Interviewer: The target is a ChsH2 C-terminal OB-fold domain-containing protein from Pseudomonadota.

Target sequence: MTEPVESPLAIYRRHLGRGELAYQYDPVSGRAVFYPRVAEAGRSGLEWRISRGLGSVYATTAIGTRDGGEYNVALIDLDEGFRMMSRVEGLPANEVRIGTRVQVRMRASESDGVLPVFDPVAG

Starting nanobody, numbered sequentially: QVQLQESGGGLVQPGGSLRLSCAASGDADSIQFVGWYRQSPGKQRELVATIDFLGVTNHVYSVKGRFTISRENAKNAWYLQMNSLKPEDTGVYYCHALLNDTSESWGQGTQVTVSS

In silico complex, binder last:
């Protein structure tokens, strides 16, 4: 009897619970792959890797909240060469600029579990 | 490697509903995020809603409670259900995809007109 293989999403979420932003790496092309596409790296040639969590804002939009505040939705270019959608915290949403340097942080969410968000870093 | 095709736009009266569809062809499994954007005449293209591979959604405040982004279980199609439409929702709606190799794809847009 074999146990079910843990899904790529489950693996990704397990890393988030450990404070780690996981991605996959293709050693043939030398390129990062995000989101995780396979559970076992050896079957596809893709390798699980942990990002250092450093990146830059590629694109951003401010979104208002019901209490009159704002947050942003941002595309972040991670230094490892992958891009993800997230948000930048620690700044007013309308002050987040393209090119802002950021560092990942894990935030607990009641509805979505642990999610990666980004904080500006001193430049 | 991914082509996006929007459909479902049209003319509708205020208070009406439309369901926009975004069908992906090519390597749709490479899509990590989908967003709907809209552009009204004389204005910049603005984000409306996003959904990522975790199923986490974002909706801009002006549409929250009225619009819902969703995805098909087969992972080839995304939808924007638009209820309680207002004249200010008029514009061209674009599907946007971010792929796992950092490339982006845009559809050609579908017109939504809300007018009495």

Designer: All structures and binding outcomes here are computed, not measured.

Interviewer: What happens with the nanobody replacements Asp27Asn in CDR1 and Leu54Val in CDR2?

Designer: The pair is predicted to bind far worse, so the start remains the current lead. Asp27 only grazes target Arg37, while Leu54 rests against the target's helical Leu9, Tyr12 and Arg13. Valine may be too short, but the variant cannot be placed reliably, leaving the cause open.

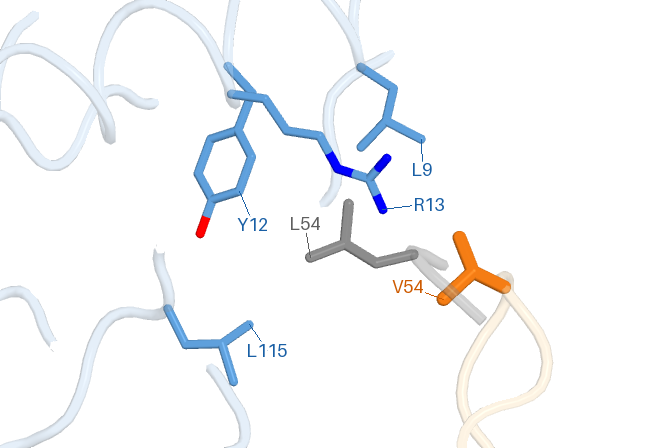
Leu54Val near target Leu9, Tyr12, Arg13 and Leu115, with the old side chain gray, the new one orange and target residues blue. Each close-up shows one of several predicted models, with close polar atoms joined by dashes; only those that persist from model to model count as bonds in the text.

Interviewer: And Asn100Asp with Glu104Met, both in CDR3?

Designer: Computed binding goes up, making this the current lead. Asn100 hardly engages the target, whereas Asp100 forms a salt bridge with target Arg37, contacts Val33 and hydrogen-bonds to Phe34, backbone to backbone. Met104 lies against target Tyr58, giving up glutamate's hydrogen bond there and its salt bridge with Arg83. The new charge pair may outweigh that loss.

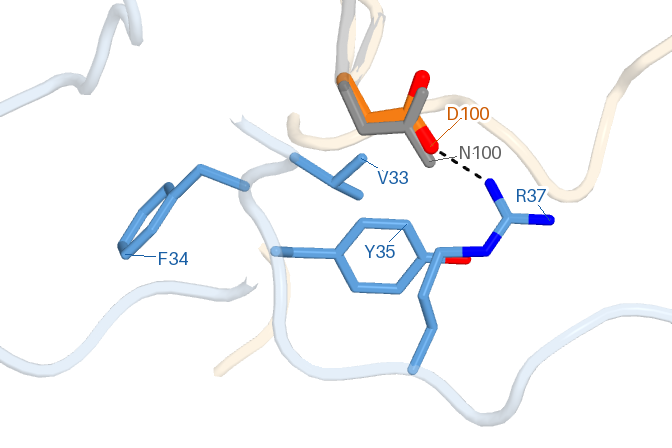
Asn100Asp beside target Val33, Phe34, Tyr35 and Arg37.

Interviewer: What about Ile31Val in CDR1 with Thr102Ser in CDR3?

Designer: The variant is superior by the score, and both carry forward. Either residue at 31 just brushes target Tyr35. Ser102 loses threonine's packing against target Phe82 and Arg83, but keeps its backbone hydrogen bond to Arg83 and adds one to that residue's backbone. That bond may help, though neither replacement is isolated.

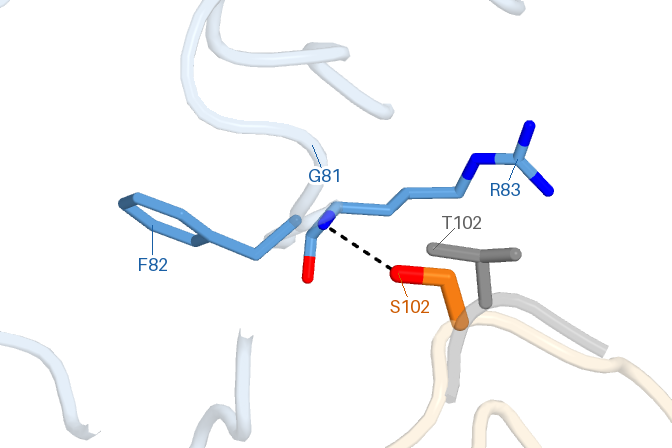
Thr102Ser beside target Gly81, Phe82 and Arg83.

Interviewer: How do Thr50Ala in CDR2 and Leu98Glu in CDR3 fare?

Designer: They are predicted to weaken binding greatly and are dropped. In the current lead, Thr50 skims target Met85 and Leu98 leans on target Arg83. Burying a carboxylate could be costly even near arginine, but without a dependable model of the complex, that is conjecture.

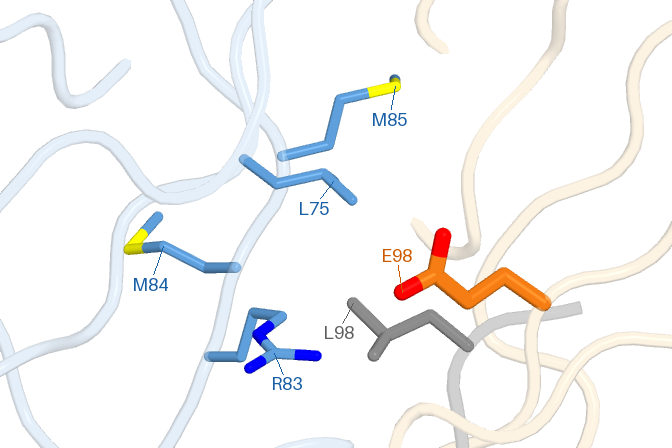
Leu98Glu near target Leu75, Arg83, Met84 and Met85.

Interviewer: Suppose Phe33Glu in CDR1 accompanies Met104Glu?

Designer: Computed binding goes down, and the current lead stays. Glu104 recovers its hydrogen bond to target Tyr58 and salt bridge with Arg83. Glu33 still touches target Met85, but brings charge to a nonpolar neighbor, which may cost more than those bonds return.

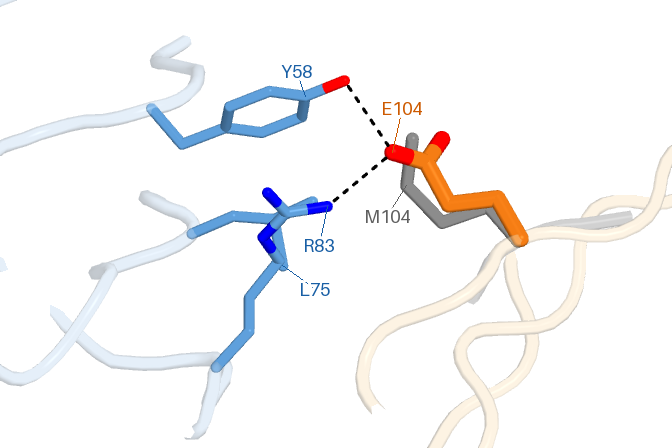
Met104Glu near target Tyr58, Leu75 and Arg83.

Interviewer: What does Ser102Arg do alone?

Designer: It is predicted to bind better and becomes the current lead. Arginine gives up serine's extra hydrogen bond but keeps the backbone one to target Arg83. It also lies along target Gly81, Phe82 and Arg83 and forms a salt bridge with Asp77. Its reach and charge apparently outweigh repulsion from Arg83.

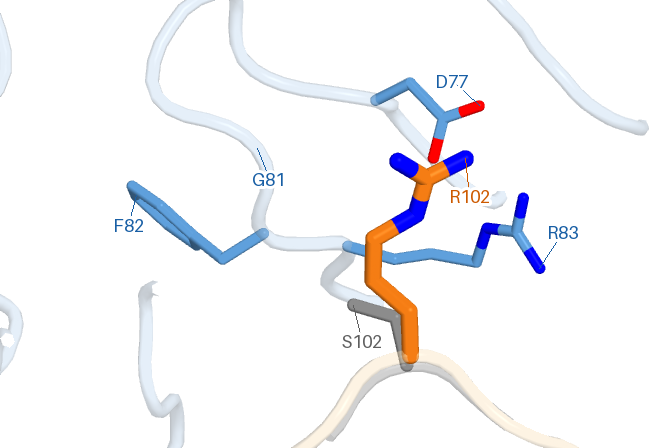
Ser102Arg beside target Asp77, Gly81, Phe82 and Arg83.

Interviewer: And Asp27Glu with Met104Ile?

Designer: That trial is far inferior by the score, so neither stays. In the current lead, Asp27 forms a salt bridge with target Arg37, whereas Glu27 finds no stable partner. Ile104 still contacts target Tyr58, and binder Phe53 gains target Pro36. The lost bridge or isoleucine's stiffer, branched shape could be responsible.

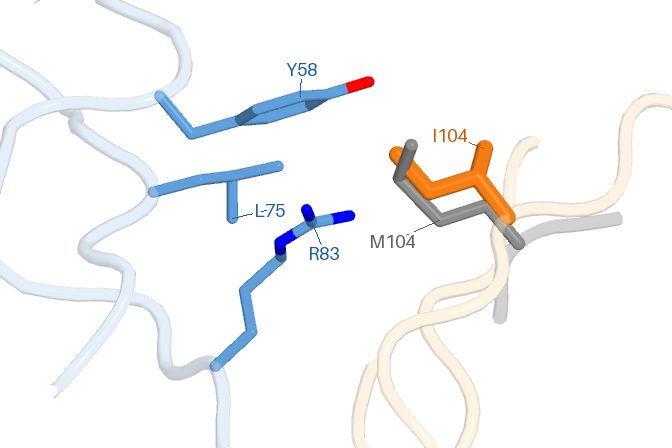
Met104Ile near target Tyr58, Leu75 and Arg83.

Interviewer: What comes of Phe33Thr?

Designer: This replacement is predicted to strengthen binding and joins the current lead. Phenylalanine contacts target Leu75 and Met85, threonine only Met85. Binder Thr50 now settles against Met85, while binder Asp52 leaves it and Asp27 loses its bridge to target Arg37, so that bridge seems dispensable. A smaller residue may relieve crowding, though the contacts alone don't explain the gain.

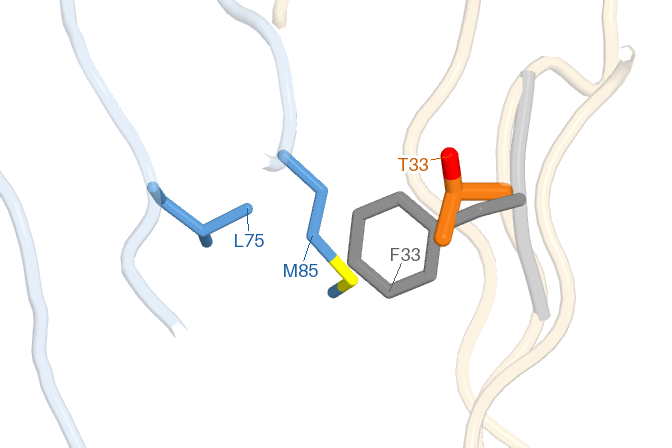
Phe33Thr beside target Leu75 and Met85.

Interviewer: How about Phe53Ile in CDR2?

Designer: It is predicted to bind worse and is set aside. Phe53 nestles among target Leu9, Tyr12, Phe34 and Tyr35, while isoleucine reaches only Tyr35. Binder Val60 also loses target Ile63. This largely aromatic pocket seems to need a broad ring to fill it.

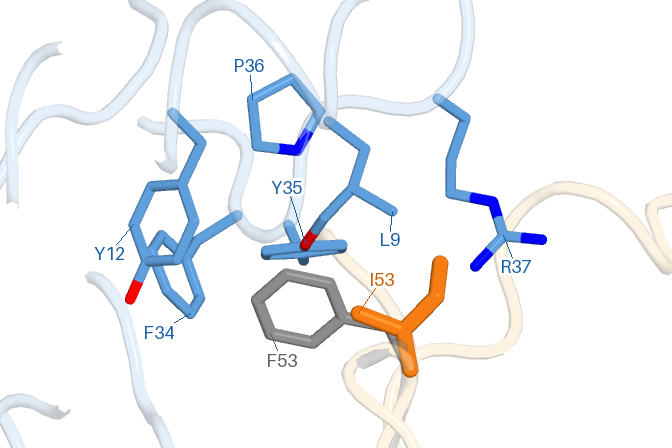
Phe53Ile near target Leu9, Tyr12, Phe34, Tyr35, Pro36 and Arg37.

Interviewer: What follows from Asp29Trp and Gln32Met in CDR1?

Designer: Computed binding goes down sharply, leaving the current lead in place. Trp29 leans on target Arg37 but loses the backbone hydrogen bond to Tyr35. Met32 keeps glutamine's packing with target Phe34 and Tyr35, but cannot supply its hydrogen bonds to the Phe34 and Arg83 backbones. Nonpolar contact seems a poor substitute for these bonds.

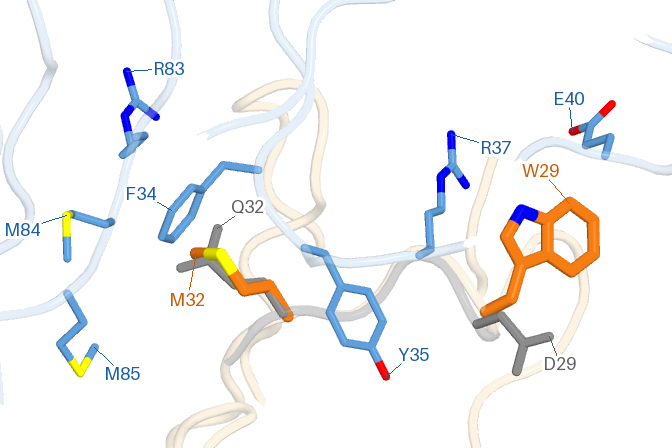
Gln32Met and Asp29Trp near target Phe34, Tyr35, Arg37, Glu40, Arg83, Met84 and Met85.

Interviewer: And Val31Ile with Arg102Gly?

Designer: The pair is inferior by the score and isn't kept. Position 31 remains marginal to target Tyr35. Gly102 retains the backbone hydrogen bond to target Arg83 but loses arginine's packing and its salt bridge with Asp77, making it the likelier cause.

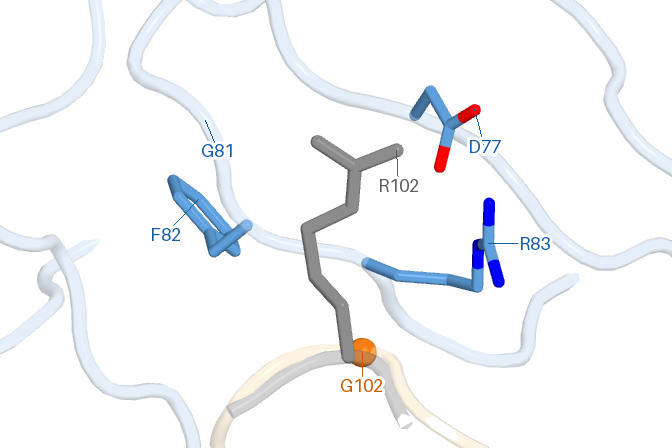
Arg102Gly beside target Asp77, Gly81, Phe82 and Arg83.

Interviewer: Where do Asp29Gln and Leu54Trp take the design?

Designer: It is predicted to bind much worse, so both are discarded. Gln29 loses the backbone hydrogen bond to target Tyr35 and makes no lasting contact. Trp54 keeps target Tyr12 but trades Arg13 for Leu9, and binder Val56 loses target Leu115. Either a disturbed CDR1 or excess bulk against the helix could explain it.

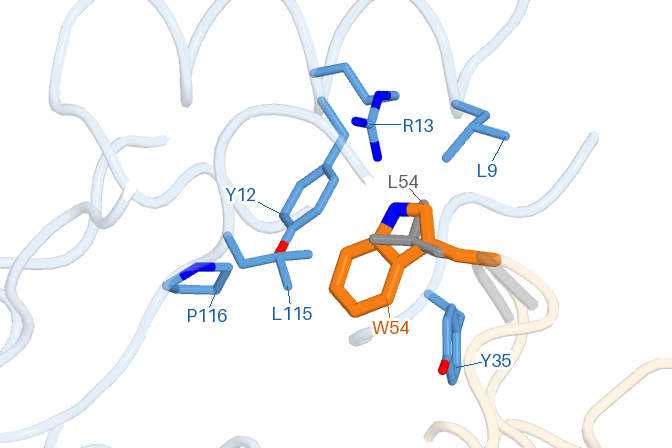
Leu54Trp near target Leu9, Tyr12, Arg13, Tyr35, Leu115 and Pro116.

Interviewer: What is the result for Ser30Asp in CDR1?

Designer: It is predicted to weaken binding, and serine stays. Ser30 scarcely meets target Tyr35 and Arg37, while Asp30 forms a salt bridge with Arg37. Binder Phe53 and Asp100 gain contact with target Pro36 and Tyr35, respectively, but binder Asp29 loses its backbone hydrogen bond to Tyr35. The bridge may pull the loop out of position.

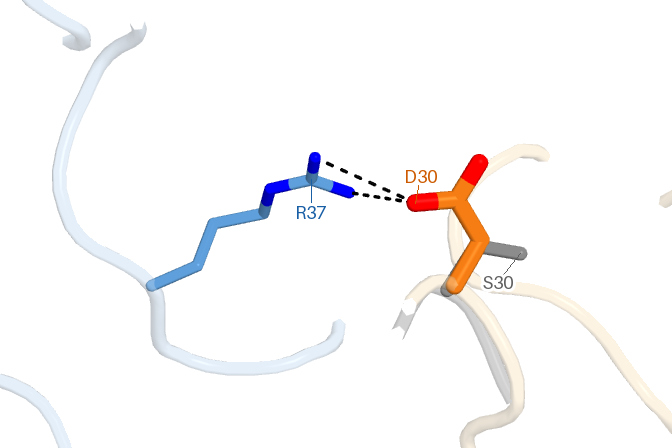
Ser30Asp beside target Arg37.

Interviewer: And Gln32Ala?

Designer: Computed binding goes down steeply, so glutamine is retained. Alanine touches only target Tyr35, losing the Phe34 packing and the hydrogen bonds to the Phe34 and Arg83 backbones. Binder Phe53 and Asp100 again gain target Pro36 and Tyr35, without compensating. This single replacement suggests that glutamine is an anchor.

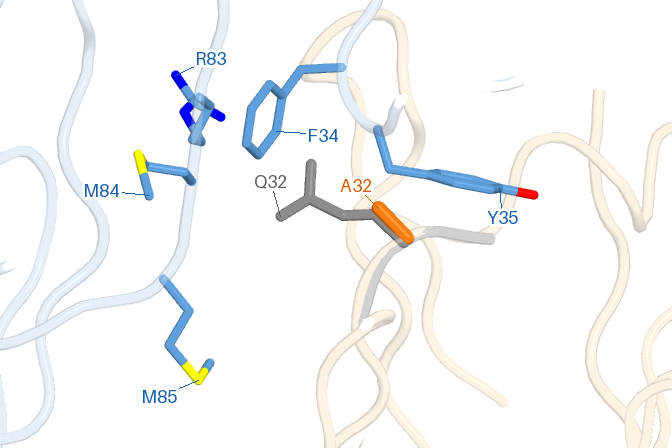
Gln32Ala near target Phe34, Tyr35, Arg83, Met84 and Met85.

Interviewer: What about Thr50Arg with Phe53Tyr in CDR2?

Designer: By the score they are far inferior, and the current lead holds. Thr50 sits against target Met85 and Phe53 fills the target's aromatic pocket, but the variant has no trustworthy bound arrangement. A long, charged arginine or an added hydroxyl might fit these nonpolar surroundings poorly.

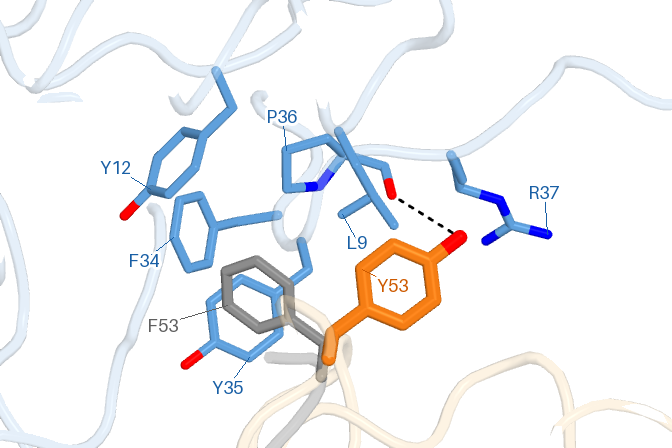
Phe53Tyr near target Leu9, Tyr12, Phe34, Tyr35, Pro36 and Arg37.

Interviewer: And Phe53Tyr with Asn58Arg, also in CDR2?

Designer: This combination is predicted to bind far worse and isn't adopted. Tyr53 hydrogen-bonds to target Tyr12 and gains Met84, but loses Leu9. Arg58 keeps target Val73 while forfeiting asparagine's hydrogen bonds to Tyr71 and Arg87. Binder Asp29 also loses its bond to target Tyr35. The missing bonds may matter, but tyrosine is never tried alone, so its share is unknown.

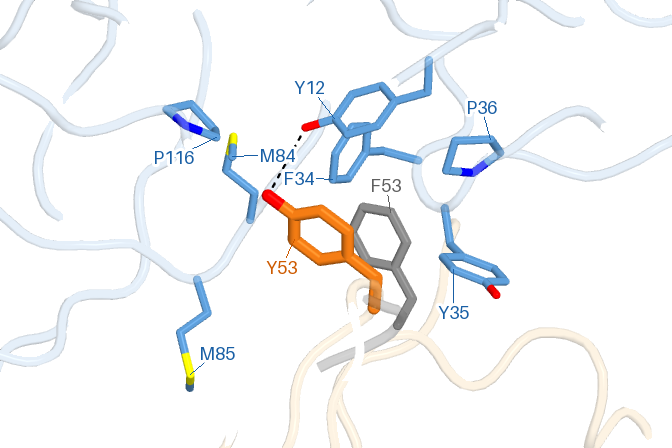
Phe53Tyr near target Tyr12, Phe34, Tyr35, Pro36, Met84, Met85 and Pro116.

Interviewer: Which design is best overall?

Designer: The one carrying Ile31Val, Phe33Thr, Asn100Asp, Thr102Arg and Glu104Met. It is predicted to bind far better than the start, with a confidently modelled interface.

Its sequence is: QVQLQESGGGLVQPGGSLRLSCAASGDADSVQTVGWYRQSPGKQRELVATIDFLGVTNHVYSVKGRFTISRENAKNAWYLQMNSLKPEDTGVYYCHALLDDRSMSWGQGTQVTVSS

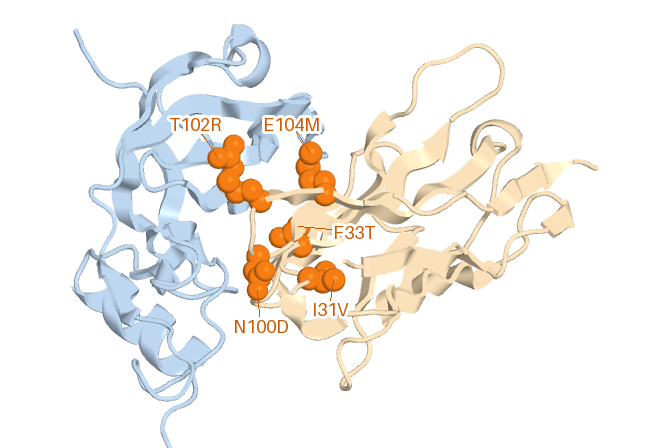
The whole final complex, with the target pale blue, the binder pale orange and side chains that differ from the start as orange spheres.

Interviewer: What does this target want from a binder?

Designer: The predictions favor glutamine at binder position 32, bonding to the backbones of target Phe34 and Arg83, and phenylalanine at 53, filling the pocket by target Leu9, Tyr12, Phe34 and Tyr35. They favor small threonine at 33 beside target Met85, and arginine at 102 reaching target Asp77.

Paired replacements give weaker support to other binder residues: Asp100 facing target Arg37, Met104 against Tyr58, Asp29 holding Tyr35, Leu54 on the helix, Asn58 bonding to Tyr71 and Arg87, and uncharged Thr50 and Leu98 beside Met85 and Arg83. The binder's framework residues Leu47, Val60 and Tyr61 also meet the target but are never varied.

The predictions argue against shrinking binder position 32 or 53, putting charge beside target Met85, and trading established hydrogen bonds for bulk or an extra salt bridge.